Engineer: A phenylalanine sits one residue from the end of this target, a YozE family protein from Limosilactobacillus.

The target is: MNFNSWIKQFLNEDSPYGDLARDIQRDQDFPKNVTSWSQIENHFPNAYVTDVAQSAFEDYEASAFL

The starting minibinder is: DEEEEEIEKLEELIELFERRQKRRGRRKDRGVRRRALKTLRRTFREKIEIFEENEDSPEAREILKQAREVLDSIEEELERLQ

Predicted structure:
């Protein structure tokens, strides 16, 4: 499973991950088939959003162990 | 064999946790910290439960002990963030 698909579970949440999921869905220039942090680390508008995204990506990595 | 593969996966998961703890001192949203810990808690709980059915060697018992210690730490931190 790639990050793009994984983040969609939060689309309807009122939370930072929900905000992120909706931002990614609206962003036509966001990389597709993301499986590594390096693919997206520079695609966020500021340090706060980047930190939220990095936490989400780490959660995605942890979920792969299930 | 399958036990050895599961030991390696659990070692990798523990390393992932340790890497995340090194980032933990940075400024972060409290809700984001709680969510990250809840994901790790769920992952460790499920992995430990599966692995307990296969603790047939000293190596398996040792890594399971380490995983349980990590889970305890996660649960303590989540309690502090309530």
């Amino acid at each position: 499973m790639n990050f793009n698909s994984w983040i969609k579970q939060f689309l309807n949440e009122d939370s930072p991950y929900g905000d992120l999921a909706r931002d990614i869905q609206r962003d036509q220039d966001f990389p597709k088939n993301v499986t590594s942090w390096s693919q997206i680390e520079n695609h966020f508008p500021n340090a706060y959003v980047t930190d939220v995204a990095q936490s989400a990506f780490e959660d995605y990595e942890a979920s792969a162990f299930l | 064999d399958e036990e050895e593969e599961e030991i390696e996966k659990l070692e990798e998961l523990i390393e992932l946790f340790e890497r995340r703890q090194k980032r933990r001192g940075r400024r972060k949203d409290r809700g984001v910290r709680r969510r990250a810990l809840k994901t790790l808690r769920r992952t460790f709980r499920e992995k430990i439960e599966i692995f307990e059915e296969n603790e047939d060697s000293p190596e398996a018992r040792e890594i399971l002990k380490q995983a349980r210690e990590v889970l305890d730490s996660i649960e303590e931190e989540l309690e502090r963030l309530q």

Analyst: That is the target's F65, on a helix that also carries the acidic E58, D59 and E61. The starting binder has no reliable placement on the target. All structures and binding effects here are computed, and no binder has been made or tested.

Engineer: Does changing the binder by K9L/L16E/K47E do anything to binding?

Analyst: Yes, it is predicted to weaken it. Helix 1 swaps a lysine for leucine and a leucine for glutamate, while helix 2 has a charge reversed. Neither design docks convincingly, so contacts offer no explanation. The changes are dropped.

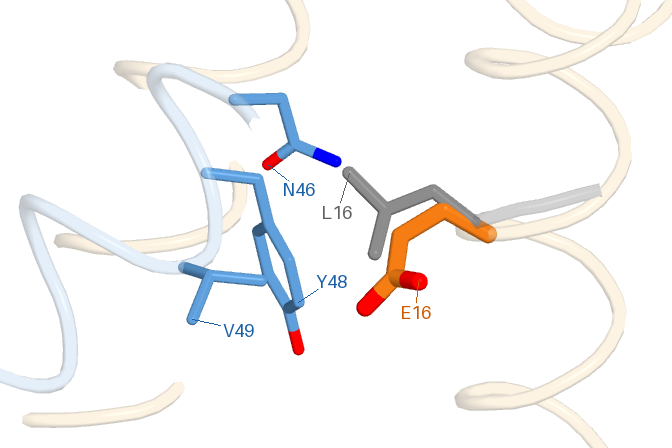
L16E in superimposed designs near the target's N46, Y48 and V49, with old side chains gray, new ones orange and target residues blue. Dashes in these pictures mark polar contacts in a single prediction; only those that persist from model to model count as bonds in the text.

Engineer: What does R20V/A36S/E46R do to the strength of the complex?

Analyst: It strengthens it greatly in the prediction, and a defined pose appears. V20 in helix 1 rests against the target's E58. In helix 2, S36 hydrogen-bonds to the target's D59 and R46 lies against its L66. A new hydroxyl and a reversed charge plausibly suit this acidic target, though no single change can take the credit. This becomes the best design so far.

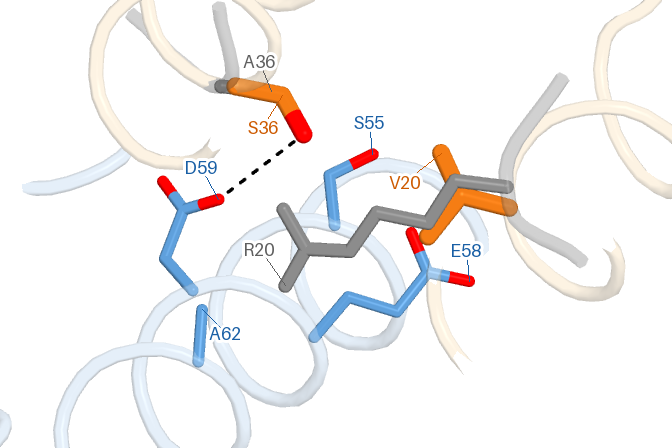
R20V and A36S beside the target's S55, E58, D59 and A62.

Engineer: Is binding impaired by E12K/L13F/K28A?

Analyst: Yes, severely, according to the prediction. Positions 12 and 13 in helix 1 still meet the target's F65, and the bulkier F13 also reaches A62. The loop's K28 loses its hydrogen bond to the target's S55, with alanine only grazing D51. That loss or crowding near F65 could be responsible.

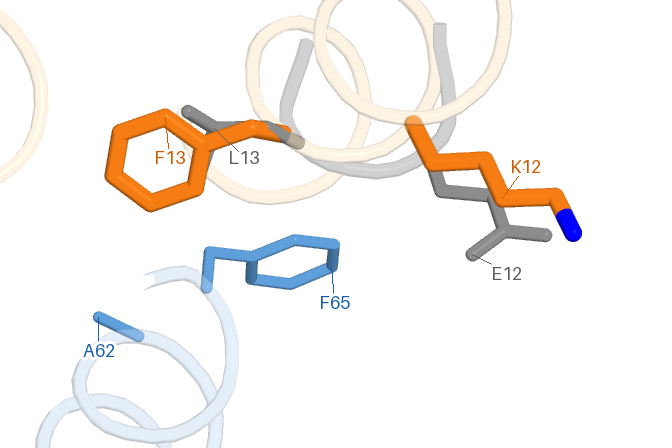
L13F and E12K beside the target's A62 and F65.

Engineer: Might the T43A mutant be expected to bind more poorly?

Analyst: No, it is expected to bind better, and it becomes the best design so far. T43 in helix 2 presses on the target's L66, whereas alanine just brushes A62, F65 and L66. The binder's R23 gains a hydrogen bond to Q54, and its R42 settles against L66. A smaller side chain may let the helices sit closer.

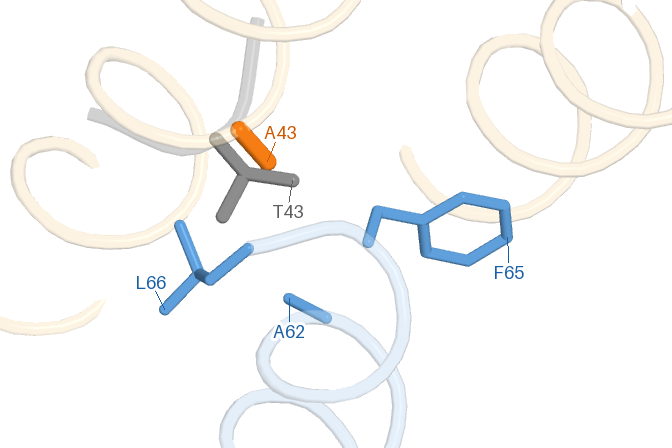
T43A beside the target's A62, F65 and L66.

Engineer: If R26Y/A43S were the only difference from that design, would binding remain the same?

Analyst: No, predicted binding decreases. R26, at the end of helix 1, skims the target's D51, but tyrosine finds no lasting contact. S43 hydrogen-bonds to the backbone of the target's A62, while the binder's R23 loses its bond to Q54. The new hydrogen bond evidently doesn't offset the costs, and A43 stays.

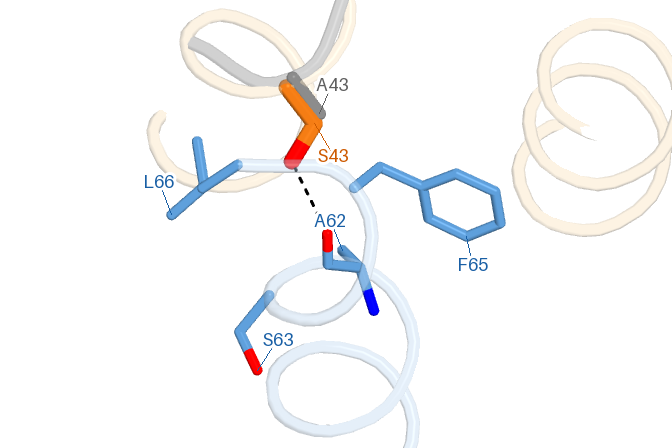
A43S beside the target's A62, S63, F65 and L66.

Engineer: Does Q66E in the binder do anything to binding at all?

Analyst: Not really, it is predicted to be neutral. This helix 3 position makes no sustained contact as glutamine or glutamate, so the added charge probably goes unnoticed. Glutamine stays.

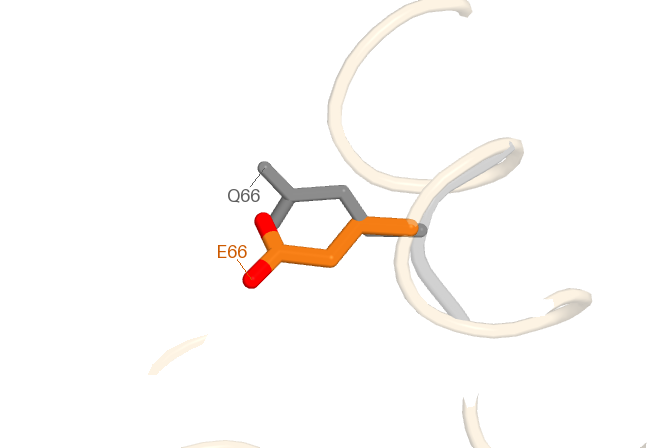
Q66E, with no target residue close enough to draw.

Engineer: What does R23H/L40E do to the complex?

Analyst: It weakens it sharply in the prediction, leaving no reliable pose. R23 in helix 1 forms salt bridges with the target's D51 and E58 and hydrogen bonds with Q54 and S55. Histidine is shorter and mostly uncharged, so it is unlikely to sustain that network. L40E also puts a charge in helix 2 where leucine grazes the target's A62, so either change could be at fault.

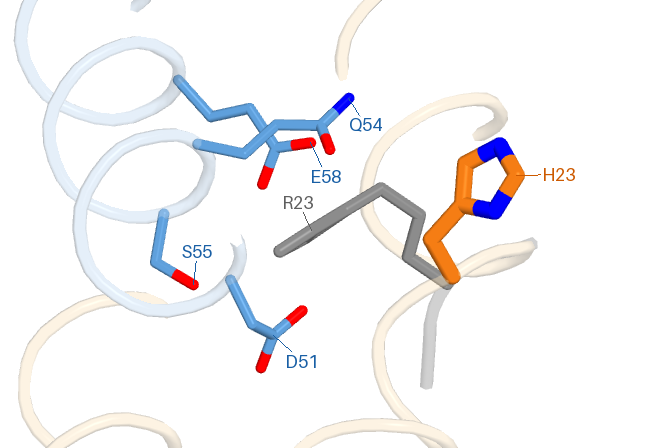
R23H in superimposed designs near the target's D51, Q54, S55 and E58.

Engineer: Is binding impaired by K9R?

Analyst: No, predicted binding is preserved. K9 in helix 1 hardly reaches the target's F65, while arginine lies against it and hydrogen-bonds to the backbone of A64. Those extra contacts bring no clear benefit, so lysine stays.

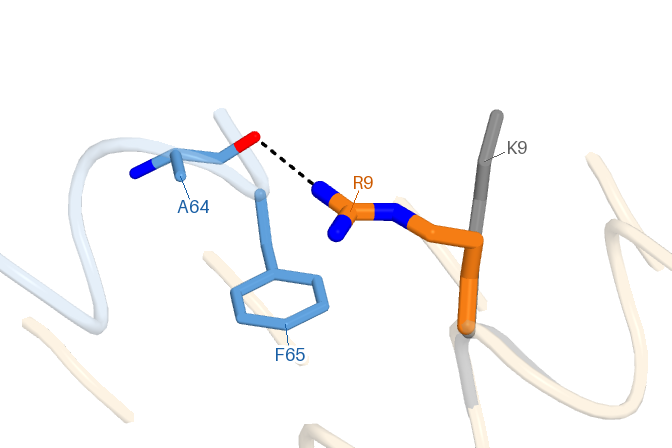
K9R beside the target's A64 and F65.

Engineer: Might the T39L/K47Q mutant bind more poorly?

Analyst: No, it is predicted to bind better, and both helix 2 changes enter the best design so far. T39 contacts only the target's D59, whereas leucine extends to A62 and L66. Q47 keeps lysine's contact with the target's F65 and adds a hydrogen bond to its backbone. The binder's A43 now sits against F65 too, although R23 loses its bond to Q54. Fuller nonpolar contact and the backbone bond may both help.

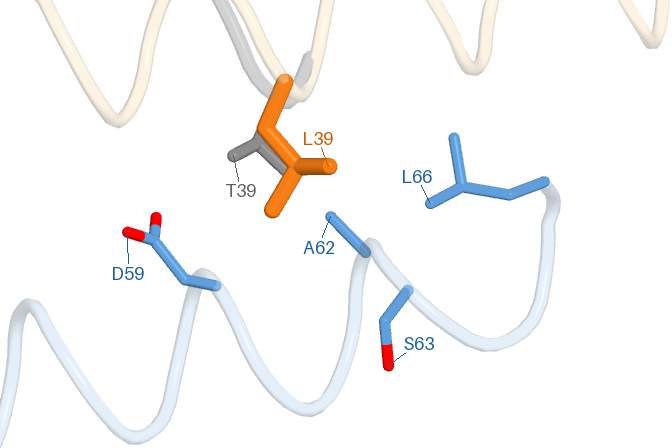
T39L beside the target's D59, A62, S63 and L66.

Engineer: If E12Q/L39A/L40S were the only difference, would binding remain the same?

Analyst: No, it is predicted to fall steeply. Q12 still meets the target's F65, but A39 keeps only D59, giving up A62 and L66, and S40 loses leucine's light touch on A62. The binder's R42 and A43 also come away from L66 and F65. Trimming both leucines probably hollows out the nonpolar contact.

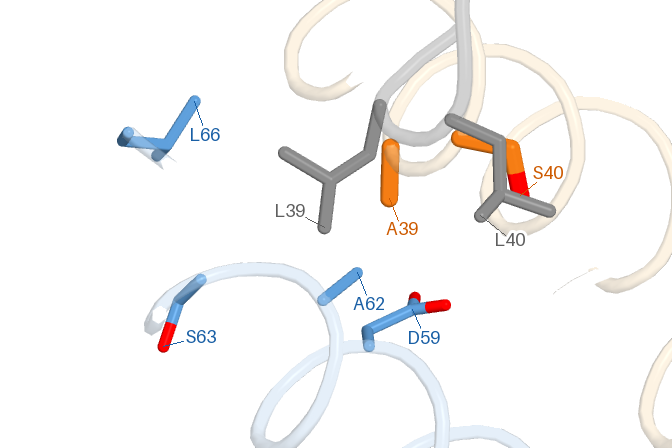
L39A and L40S beside the target's D59, A62, S63 and L66.

Engineer: Does L39Y alone do anything to binding?

Analyst: Yes, predicted binding is far weaker, with no dependable pose. Leucine fits against the target's D59, A62 and L66, where a rigid ring with a hydroxyl is probably too large.

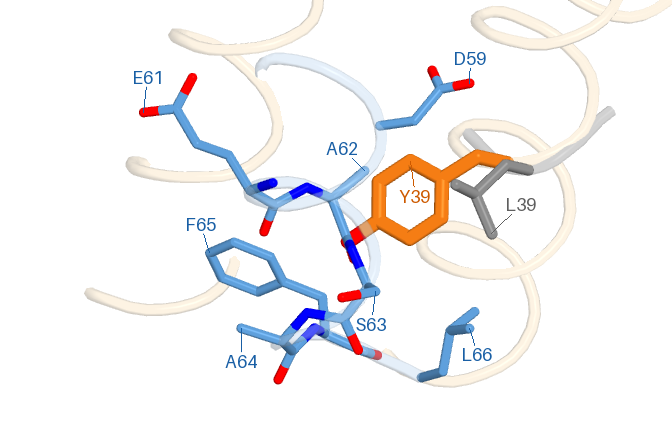
L39Y in superimposed designs near the target's D59, A62, F65 and L66.

Engineer: What does E75K do to the strength of the complex?

Analyst: Nothing notable is predicted. Neither residue at this helix 3 position engages the target, so adding positive charge here seems of little use. Glutamate stays.

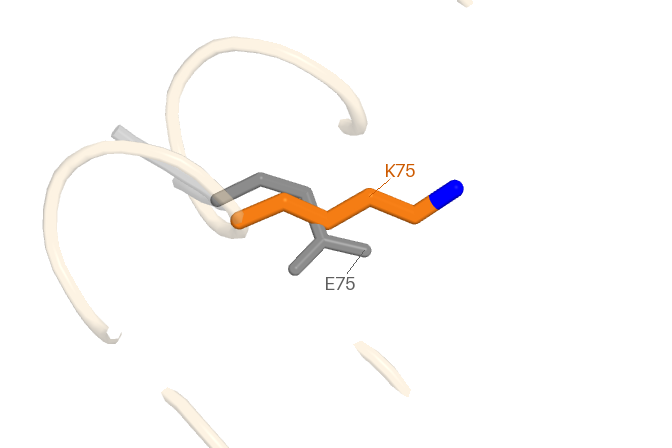
E75K, with no target residue near enough to show.

Engineer: Is binding impaired by E12Q/L13F/L16P?

Analyst: Yes, heavily in the prediction, and the pose shifts. The binder's E12 and L13 normally lie against the target's F65, and L16 against E61 and A62. Now Q12 meets N46 and A47, F13 meets A47, Y48 and D51, and P16 meets Y48. Proline may distort helix 1, though L13F also appears in an earlier unfavorable mutant.

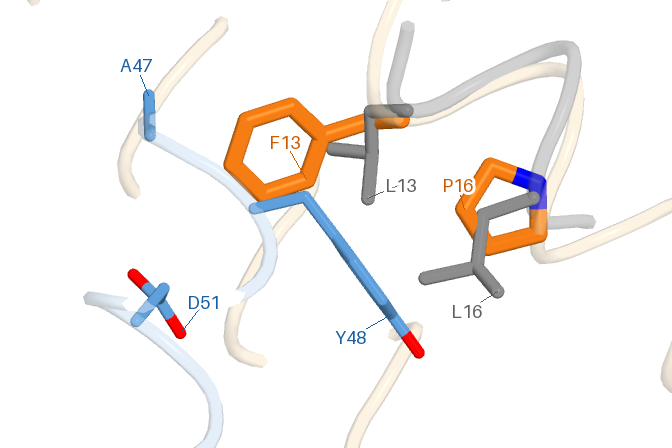
L13F and L16P in superimposed designs near the target's A47, Y48 and D51.

Engineer: Might the L16N/R27K/R35Y mutant bind more poorly?

Analyst: Yes, much poorer binding is expected, with no trustworthy pose. Asparagine makes the contact at 16 polar. The loop's R27 hydrogen-bonds to the target's S55 and pairs with E58, a geometry lysine may not match. R35 in helix 2 pairs with the target's E13 and leans on Y17, and tyrosine lacks that charge. The three effects can't be separated.

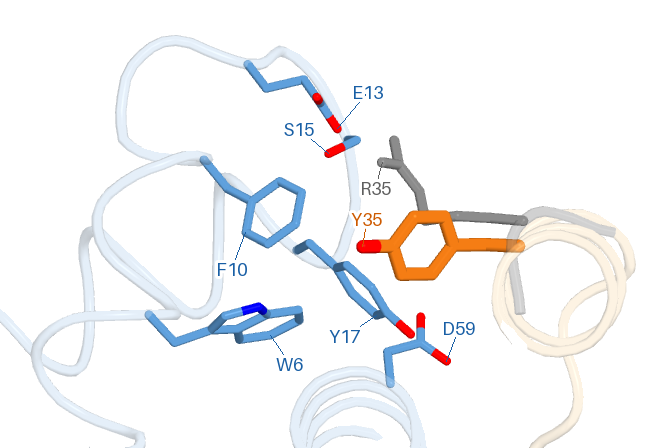
R35Y in superimposed designs near the target's F10, E13, Y17 and D59.

Engineer: With R42Y as the only difference, would binding remain the same?

Analyst: No, a large decrease is predicted. R42 in helix 2 lies along the target's L66, which tyrosine scarcely reaches, and the binder's A43 loses its contact with F65. Arginine's flexible chain may follow this surface better than a ring.

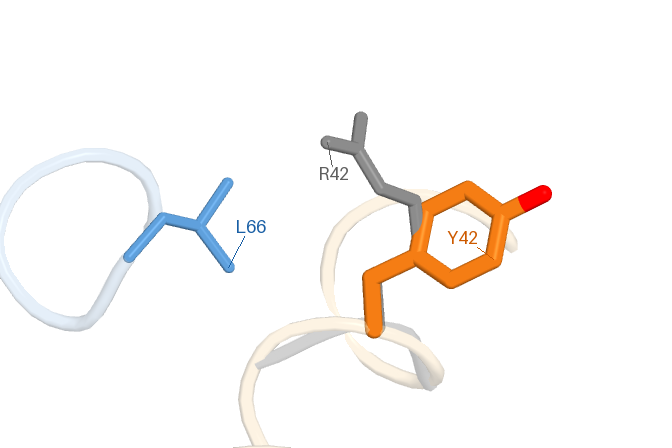
R42Y beside the target's L66.

Engineer: Does A43L do anything to binding?

Analyst: Yes, it is predicted to weaken it greatly. Alanine tucks against the target's F65, but leucine ends up at D51 in a different pose. With alanine also favored over threonine, the space here seems very tight.

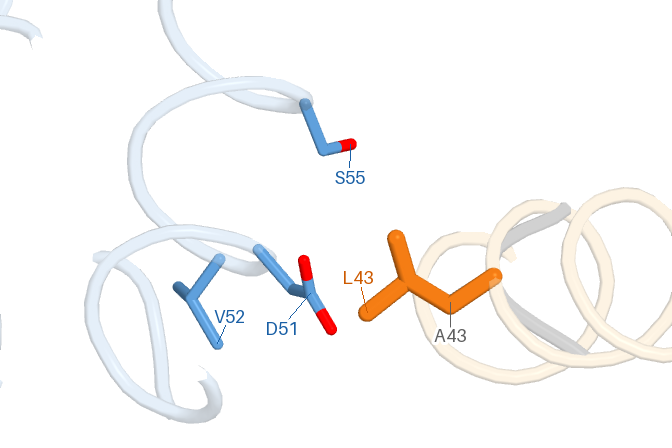
A43L in superimposed designs near the target's D51, V52 and S55.

Engineer: What does R42H do to the complex?

Analyst: It weakens it drastically in the prediction, and the pose becomes uncertain. Like tyrosine, histidine replaces the long, charged chain against the target's L66 with a ring. Reach or charge may matter, perhaps because L66 carries the target's terminal carboxylate.

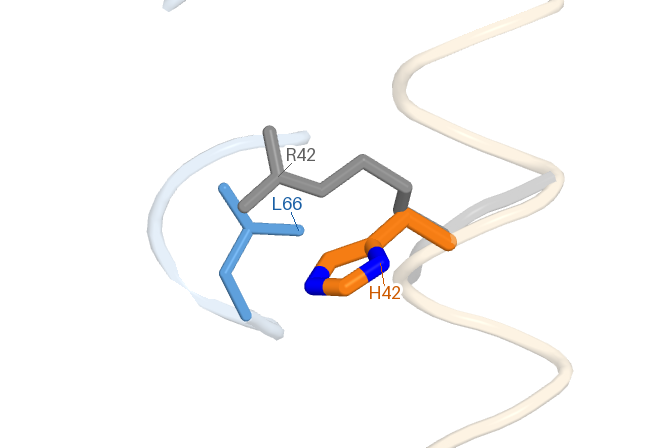
R42H in superimposed designs near the target's L66.

Engineer: Is binding impaired by L13K/L16I/R27S?

Analyst: Yes, predicted binding is far worse, with no settled pose. Lysine adds charge where L13 meets the target's F65, isoleucine alters the branching against E61 and A62, and serine cannot keep R27's salt bridge to E58. Any of these could contribute.

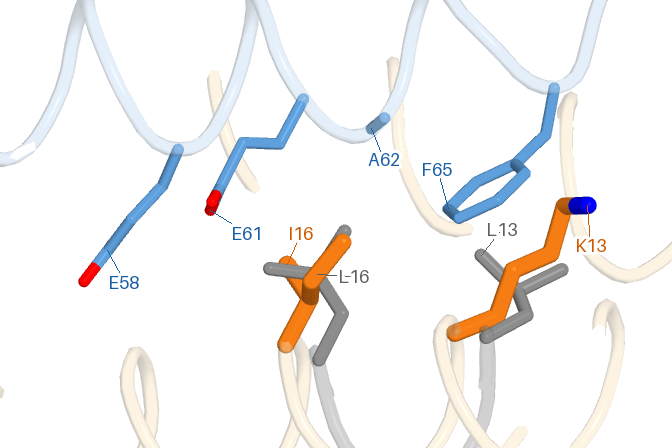
L16I and L13K beside the target's E58, E61, A62 and F65.

Engineer: Which design is best overall?

Analyst: The one carrying R20V/A36S/T39L/T43A/E46R/K47Q, which has a confidently modelled interface and is predicted to bind far better than the start.

Its sequence is: DEEEEEIEKLEELIELFERVQKRRGRRKDRGVRRRSLKLLRRAFRRQIEIFEENEDSPEAREILKQAREVLDSIEEELERLQ

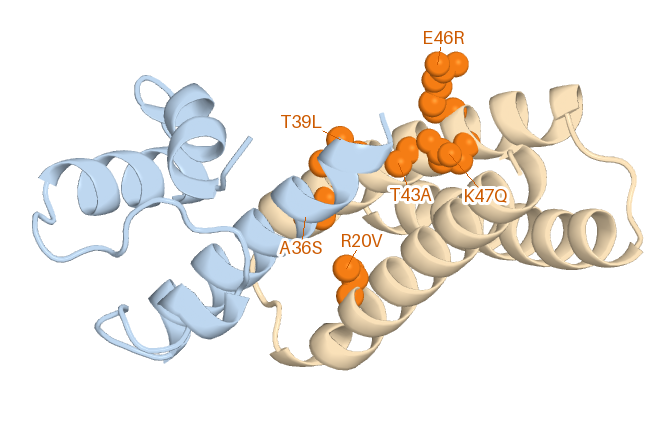
The final complex, with the target pale blue, the binder pale orange and side chains differing from the start as orange spheres.

Engineer: So what does this target want from a binder?

Analyst: The predictions favor close packing around the target's A62, F65 and L66. The binder supplies leucines at 13, 16 and 39, a small alanine at 43, and the long chains of E12, R42 and R46, while Q47 bonds to F65's backbone.

They also favor arginines facing the target's acids: R19 at E61, R23 at D51 and E58, R27 at E58, and R35 at E13. The binder's S36 offers D59 a hydroxyl, V20 rests on E58, and V32 covers P16 and Y17. Many of these preferences rest on combined changes or modelled contacts alone.

The clearest things to avoid are tyrosine at 39, tyrosine or histidine at 42, and bulk at 43. Disturbing the interface leucines or the salt-bridging arginines looks risky, while the charge changes in helix 3 make little predicted difference.